Reading an antibody interface on acyl carrier protein

The surface that this antibody Fv covers on an acyl carrier protein from Actinomycetes is mostly helical, with stretches of loop alongside. Leucines and valines form a nonpolar patch, with acidic and small polar side chains around it. The structures and binding effects described here are all computed, and none is measured.

Target sequence: MADRQYIVESVQQRLREVVPDLREETLDADKDLREFAGFDSLGVLEILVWLESEFSLVIPDEELNIDNFSSVGKMADYVVDHR

Starting design: VH: QVQLVQSGAEVKKPGSSVKVSCKASGGSISNFGVSWVRQAPGQGLEWMGWISLDLGRTNYAQKFQGRVIITADESSNTAYMELNSLKSEDTAVYYCAKDLGPELRGQLPIYAGAMDIWGQGTMVTVSS VL: DIVLTQTPLSLPVSLGDQASISCRSSQSLLTRLQKNQLHWYLQKPGQSPKLLIYKVSDRASGVPDRFSGSGSGTDFTLKISRVEAEDLGVYFCSQLFSGLRITFGAGTKLELK

Predicted complex (target, then binder):
């Protein structure tokens, strides 16, 4: 199983690939991604599709919202807690 | 019922720009996304990009990144596609099309990417 | 970008024939959140494209039930149970997968023998 730091780095890389406003950002785990204009419902959907596929997850519909996945740290914690 | 009416045919010289308009009626352009699709003579369909005023977002096909600008004006209920640095290969019919719209899953919109209403098309001819 | 490969590129038929058109995706379009966003359009000569089928199998408004779609993942099929003259034209599949970038297949021309 990948450790949390590996997951953090994987999520950071994917975010930089799919959300252009984040390409040059350091993306500290605690950074609130909602502060970036390009991190919207479309960007969130793209990252969540990847997260489910990459880490073999199922995110229930009641948890599908931008606030639950608003930082790299939250995404990584979700993976650790639900894999 | 939404309808899309496009501006008239244009003849352009290489190196110039064209801006095609797409006026919506029967619905506000603020409520749906608009795609632009072109078709060179005798060829297939080529998606160029998309705009959503609700999301404040545009997406472009990689091929057109840097040459195409898609905008919309809510007050005139009109979308626009501007293609710069025209070449003879840009000779095509240009369509605007309304997307079907998203379905919510939780709080996230899930777009199908289906285009249910199309404009009549605008012929753009690029020749010297 | 996802490549959609349509076969055949030309499909000669007689009126009343059953027709079948294939669309194959370069990668699976099936994820749990975005299931098979694969659509079919008909472009009749001199007209704008018209949506026939969306999300694999859902018929658009006004589309007769002789049109049906099926498939999942990478392989999708449009069937016409009995071809009529108004069905002649070019059929395109299209897709949306993550990233909101739409691509089209090259088209299949349905034409009289």
């Amino acid at each position: 199983m990948a450790d949390r730091q590996y997951i953090v780095e994987s999520v950071q890389q994917r975010l930089r690939e799919v959300v252009p406003d984040l390409r040059e950002e350091t993306l500290d785990a605690d950074k609130d991604l909602r502060e970036f204009a390009g991190f919207d419902s479309l960007g969130v959907l793209e990252i969540l599709v990847w997260l489910e596929s990459e880490f073999s997850l199922v995110i229930p519909d009641e948890e599908l919202n931008i606030d639950n996945f608003s930082s790299v740290g939250k995404m990584a914690d979700y993976v650790v807690d639900h894999r | 019922q939404v309808q899309l009416v496009q501006s008239g045919a244009e003849v352009k010289k290489p190196g110039s720009s064209v801006k095609v308009s797409c006026k919506a009626s029967g619905g506000s352009i603020s409520n749906f996304g608009v795609s632009w699709v072109r078709q060179a003579p005798g060829q297939g369909l080529e998606w160029m990009g998309w705009i959503s005023l609700d999301l404040g977002r545009t997406n472009y096909a990689q091929k057109f990144q840097g040459r195409v600008i898609i905008t919309a004006d809510e007050s005139s209920n009109t979308a626009y596609m501007e293609l710069n640095s025209l070449k003879s290969e840009d000779t095509a019919v240009y369509y605007c099309a309304k997307d079907l719209g998203p379905e919510l899953r939780g709080q996230l919109p899930i777009y199908a990417g289906a285009m249910d209403i199309w404009g009549q098309g605008t012929m753009v001819t690029v020749s010297s | 970008d996802i490549v959609l490969t349509q076969t055949p590129l030309s499909l000669p038929v007689s009126l009343g024939d059953q027709a079948s058109i294939s669309c194959r995706s370069s990668q699976s379009l099936l994820t749990r959140l975005q299931k098979n966003q694969l659509h079919w359009y008909l472009q009749k000569p001199g007209q704008s494209p018209k949506l026939l089928i969306y999300k694999v199998s859902d018929r658009a408004s006004g589309v007769p039930d002789r049109f049906s779609g099926s498939g999942s993942g990478t392989d999708f099929t449009l069937k016409i149970s009995r071809v009529e003259a108004e069905d002649l034209g070019v059929y395109f599949c299209s897709q949306l997968f993550s990233g909101l970038r739409i691509t089209f297949g090259a088209g299949t021309k349905l034409e009289l023998k």

Numbering runs sequentially along each chain, without an antibody numbering scheme. Target L42, V44, L45, L48 and V49 lie on a helix with S41, E46 and E52, while D40, I59 and L64 lie in loops. Each variant is made from, and compared with, the best design so far, which we call the current lead.

We begin in CDR-L1, where VL L33 rests against target L45, L48, V49, E52 and L64. Is L to N at position 33 tolerated without loss of predicted affinity?

Result: No, much of the predicted affinity is lost, and the complex cannot be modelled reliably. Polar asparagine is probably a poor partner for side chains that offer so few hydrogen bonds.

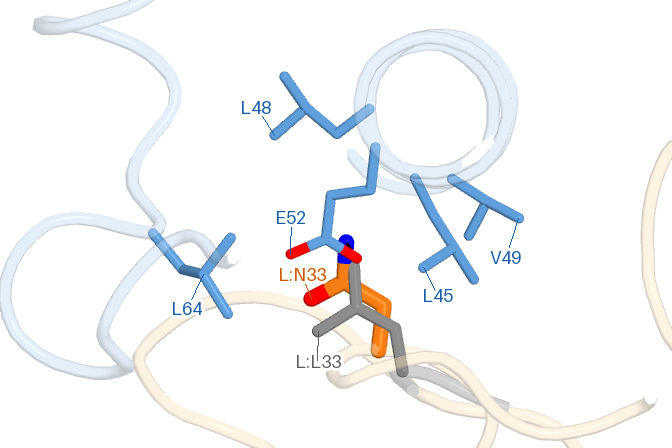
L to N at VL position 33, with the old side chain gray, the new one orange, and target L45, L48, V49, E52 and L64 blue. In every panel, a dashed line is a polar contact in that particular model; the text goes by what most predictions agree on, which may be fewer bonds.

In CDR-H2, VH L55 lies against target L42. Tell me whether L to Q at position 55 leaves predicted binding better or worse than in the current lead.

Result: Neither; predicted binding looks about equal, and the lead stays. Glutamine keeps the contact with target L42 and adds a hydrogen bond to S41, which may only repay the cost of taking an amide out of water.

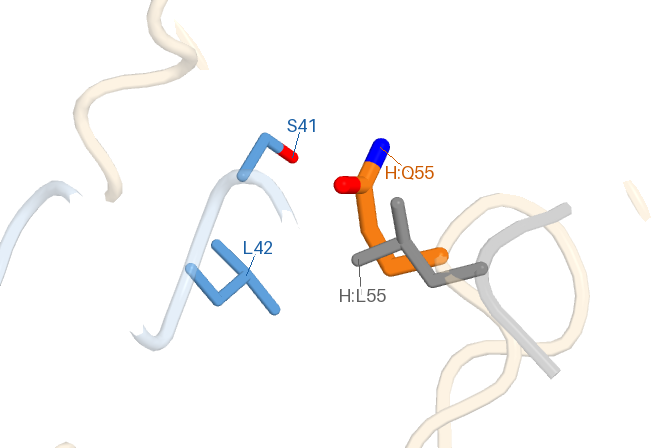
L to Q at VH position 55, beside target S41 and L42.

VH R57 forms a salt bridge with target D40 and touches L42. VL R32 pairs with target E52, touches V58 and hydrogen-bonds to the I59 backbone. Will the modelled binding be less tight after R to H at VH position 57 and R to M at VL position 32?

Result: Yes, it is predicted to be less tight. Histidine hydrogen-bonds to target D40 and still meets L42, while methionine keeps only V58. Losing both salt bridges is the likely cost, though we cannot apportion it.

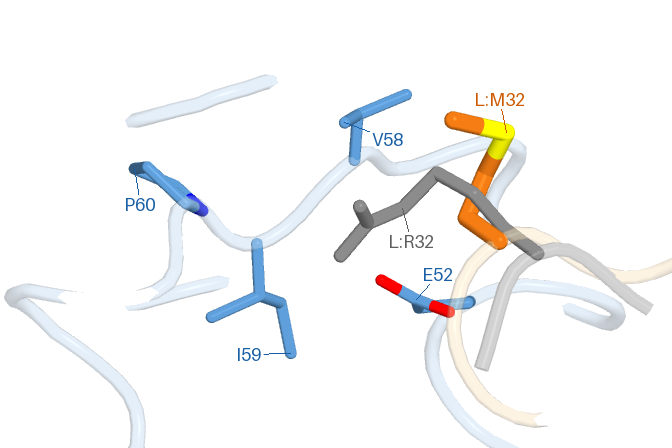
R to M at VL position 32, near target E52, V58 and I59.

In CDR-H3, VH L108 sits among target S41, V44, L45 and L64. Would you expect a gain or a loss from L to Y at position 108, together with L to S at VH position 55, the neighbour of target L42?

Result: Seemingly a loss in computed binding. Tyrosine keeps those contacts, reaches target N65 and hydrogen-bonds to the backbone of S41 and L45. Serine, however, leaves target L42, and VH R57 loses its salt bridge to target D40. These losses may outweigh the new bonds, but neither substitution is tested alone.

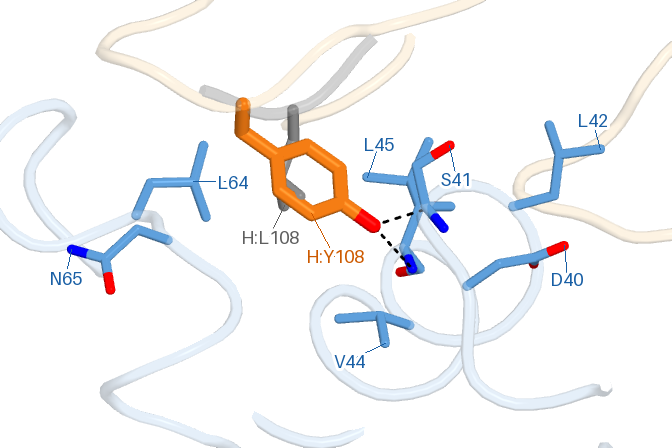
L to Y at VH position 108, among target S41, V44, L45, L64 and N65.

VH G106, also in CDR-H3, only grazes target D61 and L64. Could G to L at position 106 boost predicted binding?

Result: No, predicted binding falls sharply, and no dependable bound structure emerges. The loop may need glycine's backbone freedom, or may lack room for a side chain.

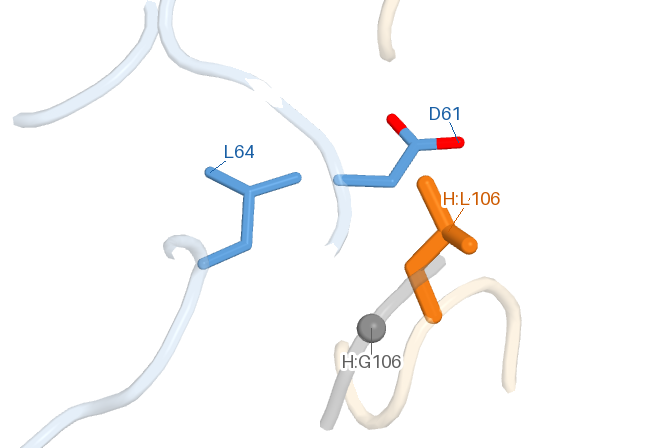
G to L at VH position 106, near target D61 and L64.

VH P109 leans on target S41, and VL S98 in CDR-L3 just brushes target E46. Is predicted binding diminished by P to L at VH position 109 with S to L at VL position 98?

Result: No; predicted binding is enhanced, and this variant becomes the current lead. The backbone of VH L109 hydrogen-bonds to target S41, and VL L98 spreads over target L45, E46 and V49. Replacing proline frees a backbone NH, while leucine covers more nonpolar surface than serine; either or both could explain the gain.

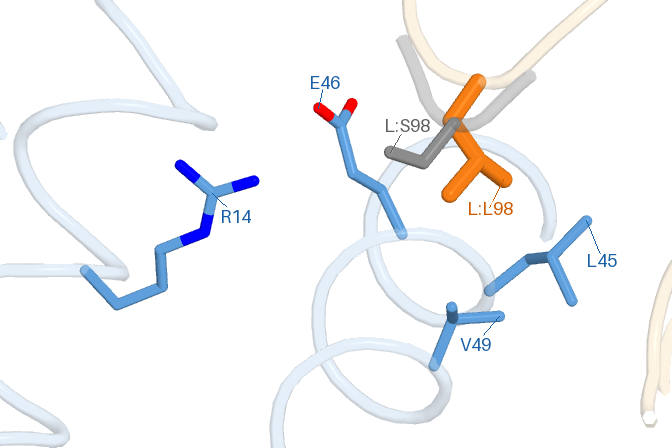
S to L at VL position 98, facing target L45, E46 and V49.

VH R105 in CDR-H3 contacts target L64 and D61, forming a salt bridge with the latter. Is R to L at position 105 tolerated without loss of predicted affinity?

Result: Yes, and predicted affinity even improves, so the substitution joins the current lead. Leucine gives up target D61 but keeps L64. VH L108 now meets target L45 and N65, while VH Y111 leaves target L42. An exposed salt bridge may be worth less here than nonpolar contact and a better seated loop.

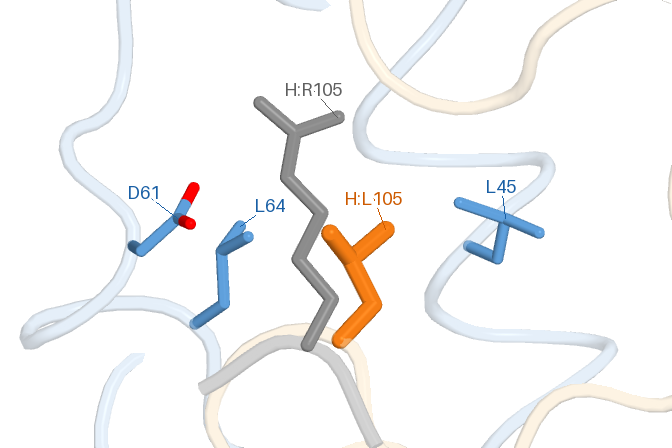
R to L at VH position 105, with target L45, D61 and L64.

Recall that VL R32 pairs with target E52, and VL L33 lies among target L45, L48, V49 and L64. Tell me whether R to Y at position 32 plus L to T at position 33 leaves predicted binding better or worse.

Result: Far worse in the prediction, with no trustworthy placement on the target. Tyrosine lacks the charge, and threonine is shorter and more polar than leucine, so both may contribute.

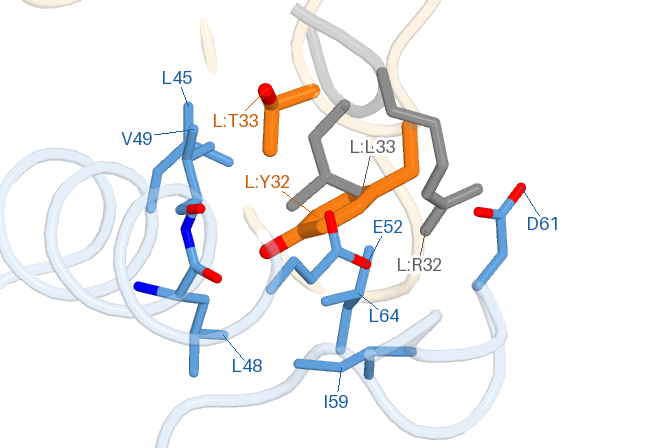
R to Y at VL position 32 and L to T at VL position 33, near target L45, L48, V49, E52 and L64.

Next come L to F at VH position 55, which touches target L42, and G to M at VH position 106, which skims target D61 and L64. Do you expect the target to be bound less tightly?

Result: Yes, much less tightly by computation, and the bound arrangement is uncertain. This echoes leucine at VH position 106 and casts suspicion on losing glycine, although phenylalanine may add to the damage.

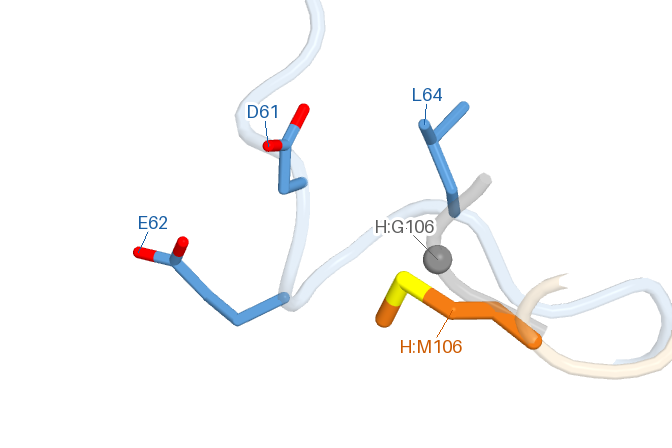
G to M at VH position 106, near target D61, E62 and L64.

In the current lead, VH R57 hydrogen-bonds to the target G38 backbone as well as engaging D40 and L42. VL G99 scarcely reaches target L42. Would you predict a gain or a loss from R to T at VH position 57 with G to T at VL position 99?

Result: Seemingly a large loss in predicted binding. VH T57 touches target D40 and VL T99 touches target E46, but arginine's salt bridge and hydrogen bond are gone, and VH L108 slips off target L45. The missing arginine is a plausible cause, though this pair does not isolate it.

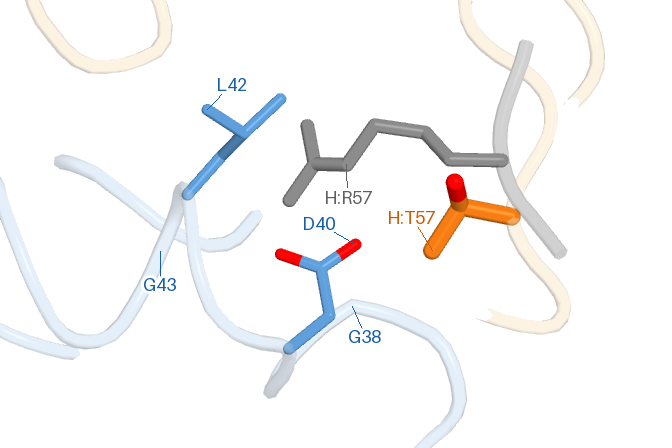
R to T at VH position 57, beside target G38, D40 and L42.

VH L55 and VH L105 rest on target L42 and L64, respectively. Could L to N at both position 55 and position 105 boost modelled binding?

Result: No, it is predicted to reduce binding greatly. VH N55 makes no lasting contact, and VH N105 only grazes target D61 and L64. VH W50 and L108 also lose contacts, and VH D54 comes near the like charge of target D40. Short, polar side chains seem unable to hold these nonpolar spots.

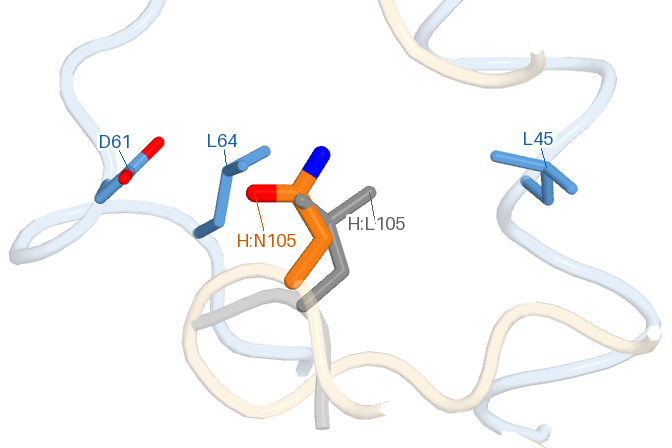
L to N at VH position 105, with target L45, D61 and L64.

Return to VH R57 and its target partners G38, D40 and L42. Is predicted binding diminished by R to S at position 57 alone?

Result: Yes, predicted binding is greatly diminished. Serine hardly reaches target D40 or L42, and VH L108 again leaves target L45. This isolates the arginine, whose length and positive charge both appear to matter.

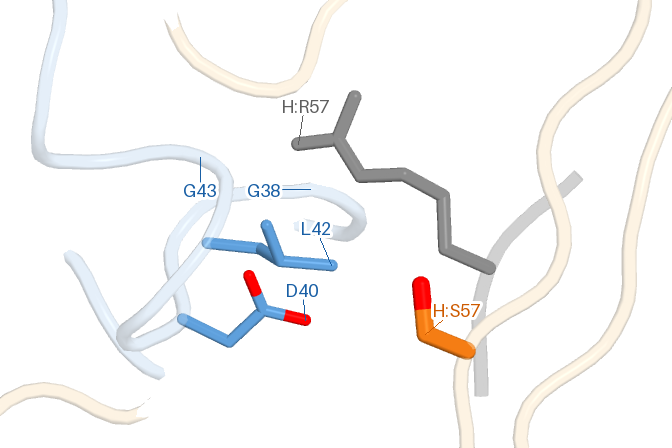
R to S at VH position 57, beside target G38, D40 and L42.

Neither VH D54 in CDR-H2 nor VH A112 in CDR-H3 touches the target consistently. Are D to E at position 54 and A to P at position 112 tolerated together without loss of predicted affinity?

Result: Yes, and predicted affinity improves, so both enter the current lead. Neither new residue makes a lasting contact, although VH R57 settles more closely against target D40. The contacts do not really explain the gain; proline might stiffen its loop, but that is conjecture.

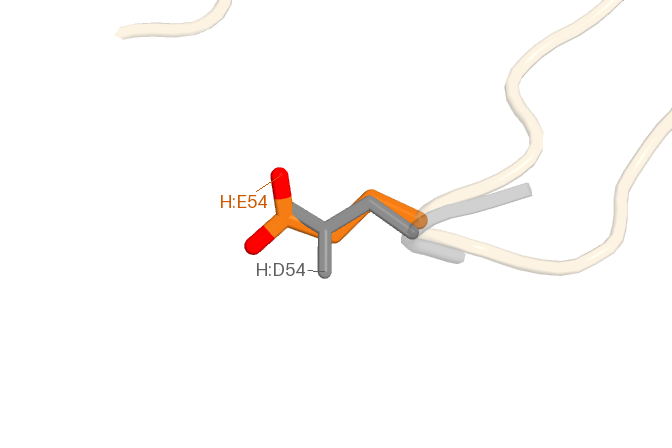
D to E at VH position 54, with no target residue close enough to be drawn.

VL L33 still meets target L45, L48, V49, E52 and L64. Tell me whether L to V at position 33 leaves computed binding better or worse.

Result: Computed binding is far worse. Valine retains target L45 and V49 but misses L48, E52 and L64. Being nonpolar is apparently not enough without leucine's reach.

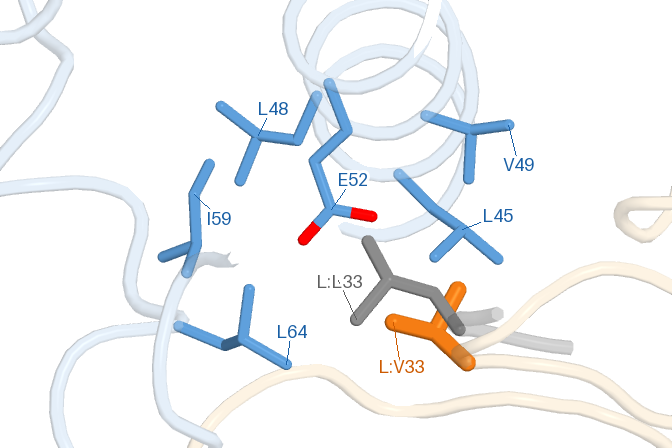
L to V at VL position 33, among target L45, L48, V49, E52 and L64.

VL V56 in CDR-L2 has no regular target contact, and VL L100 in CDR-L3 now lies against target E46. Will the modelled binding be less tight after V to A at position 56 and L to Y at position 100?

Result: No, it is predicted to be about equally tight, and the current lead stays. Alanine remains out of contact, and tyrosine only brushes target L42, suggesting that the contact made by VL L100 contributes little.

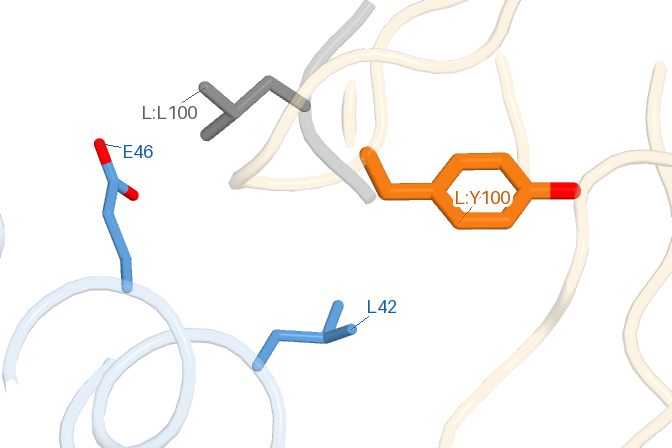
L to Y at VL position 100, near target L42 and E46.

The best design overall is predicted to bind far better than the start. Its VH carries D to E at position 54, R to L at position 105, P to L at position 109 and A to P at position 112, and its VL carries S to L at position 98.

Final design: VH: QVQLVQSGAEVKKPGSSVKVSCKASGGSISNFGVSWVRQAPGQGLEWMGWISLELGRTNYAQKFQGRVIITADESSNTAYMELNSLKSEDTAVYYCAKDLGPELLGQLLIYPGAMDIWGQGTMVTVSS VL: DIVLTQTPLSLPVSLGDQASISCRSSQSLLTRLQKNQLHWYLQKPGQSPKLLIYKVSDRASGVPDRFSGSGSGTDFTLKISRVEAEDLGVYFCSQLFLGLRITFGAGTKLELK

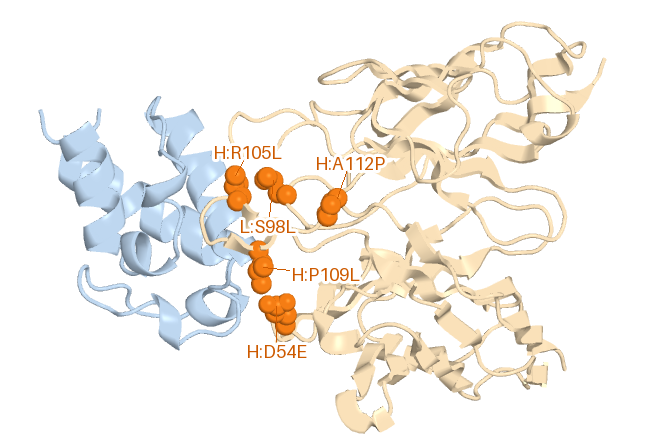
The whole final complex, with the target pale blue, the binder pale orange and the side chains that differ from the start as orange spheres.

So what does this target want from a binder? The predictions favor leucine-sized nonpolar side chains over target L45, V49 and L64, supplied by VL L33 and L98 and by VH L105 and L108. VH W50 and L55 cover target L42, with glutamine an even trade at position 55, while the backbones of VH Q107 and L109 hydrogen-bond to target L64 and S41. Arginine is favored at VH position 57 against target D40, and probably at VL position 32 against target E52, but leucine is preferred at VH position 105 despite nearby target D61. VH L109 with VL L98, and VH E54 with VH P112, are supported only as pairs.

The predictions argue against shorter or polar side chains at VL position 33, losing the arginine at VH position 57, asparagine at VH positions 55 and 105 together, and a bulky residue in place of VH G106.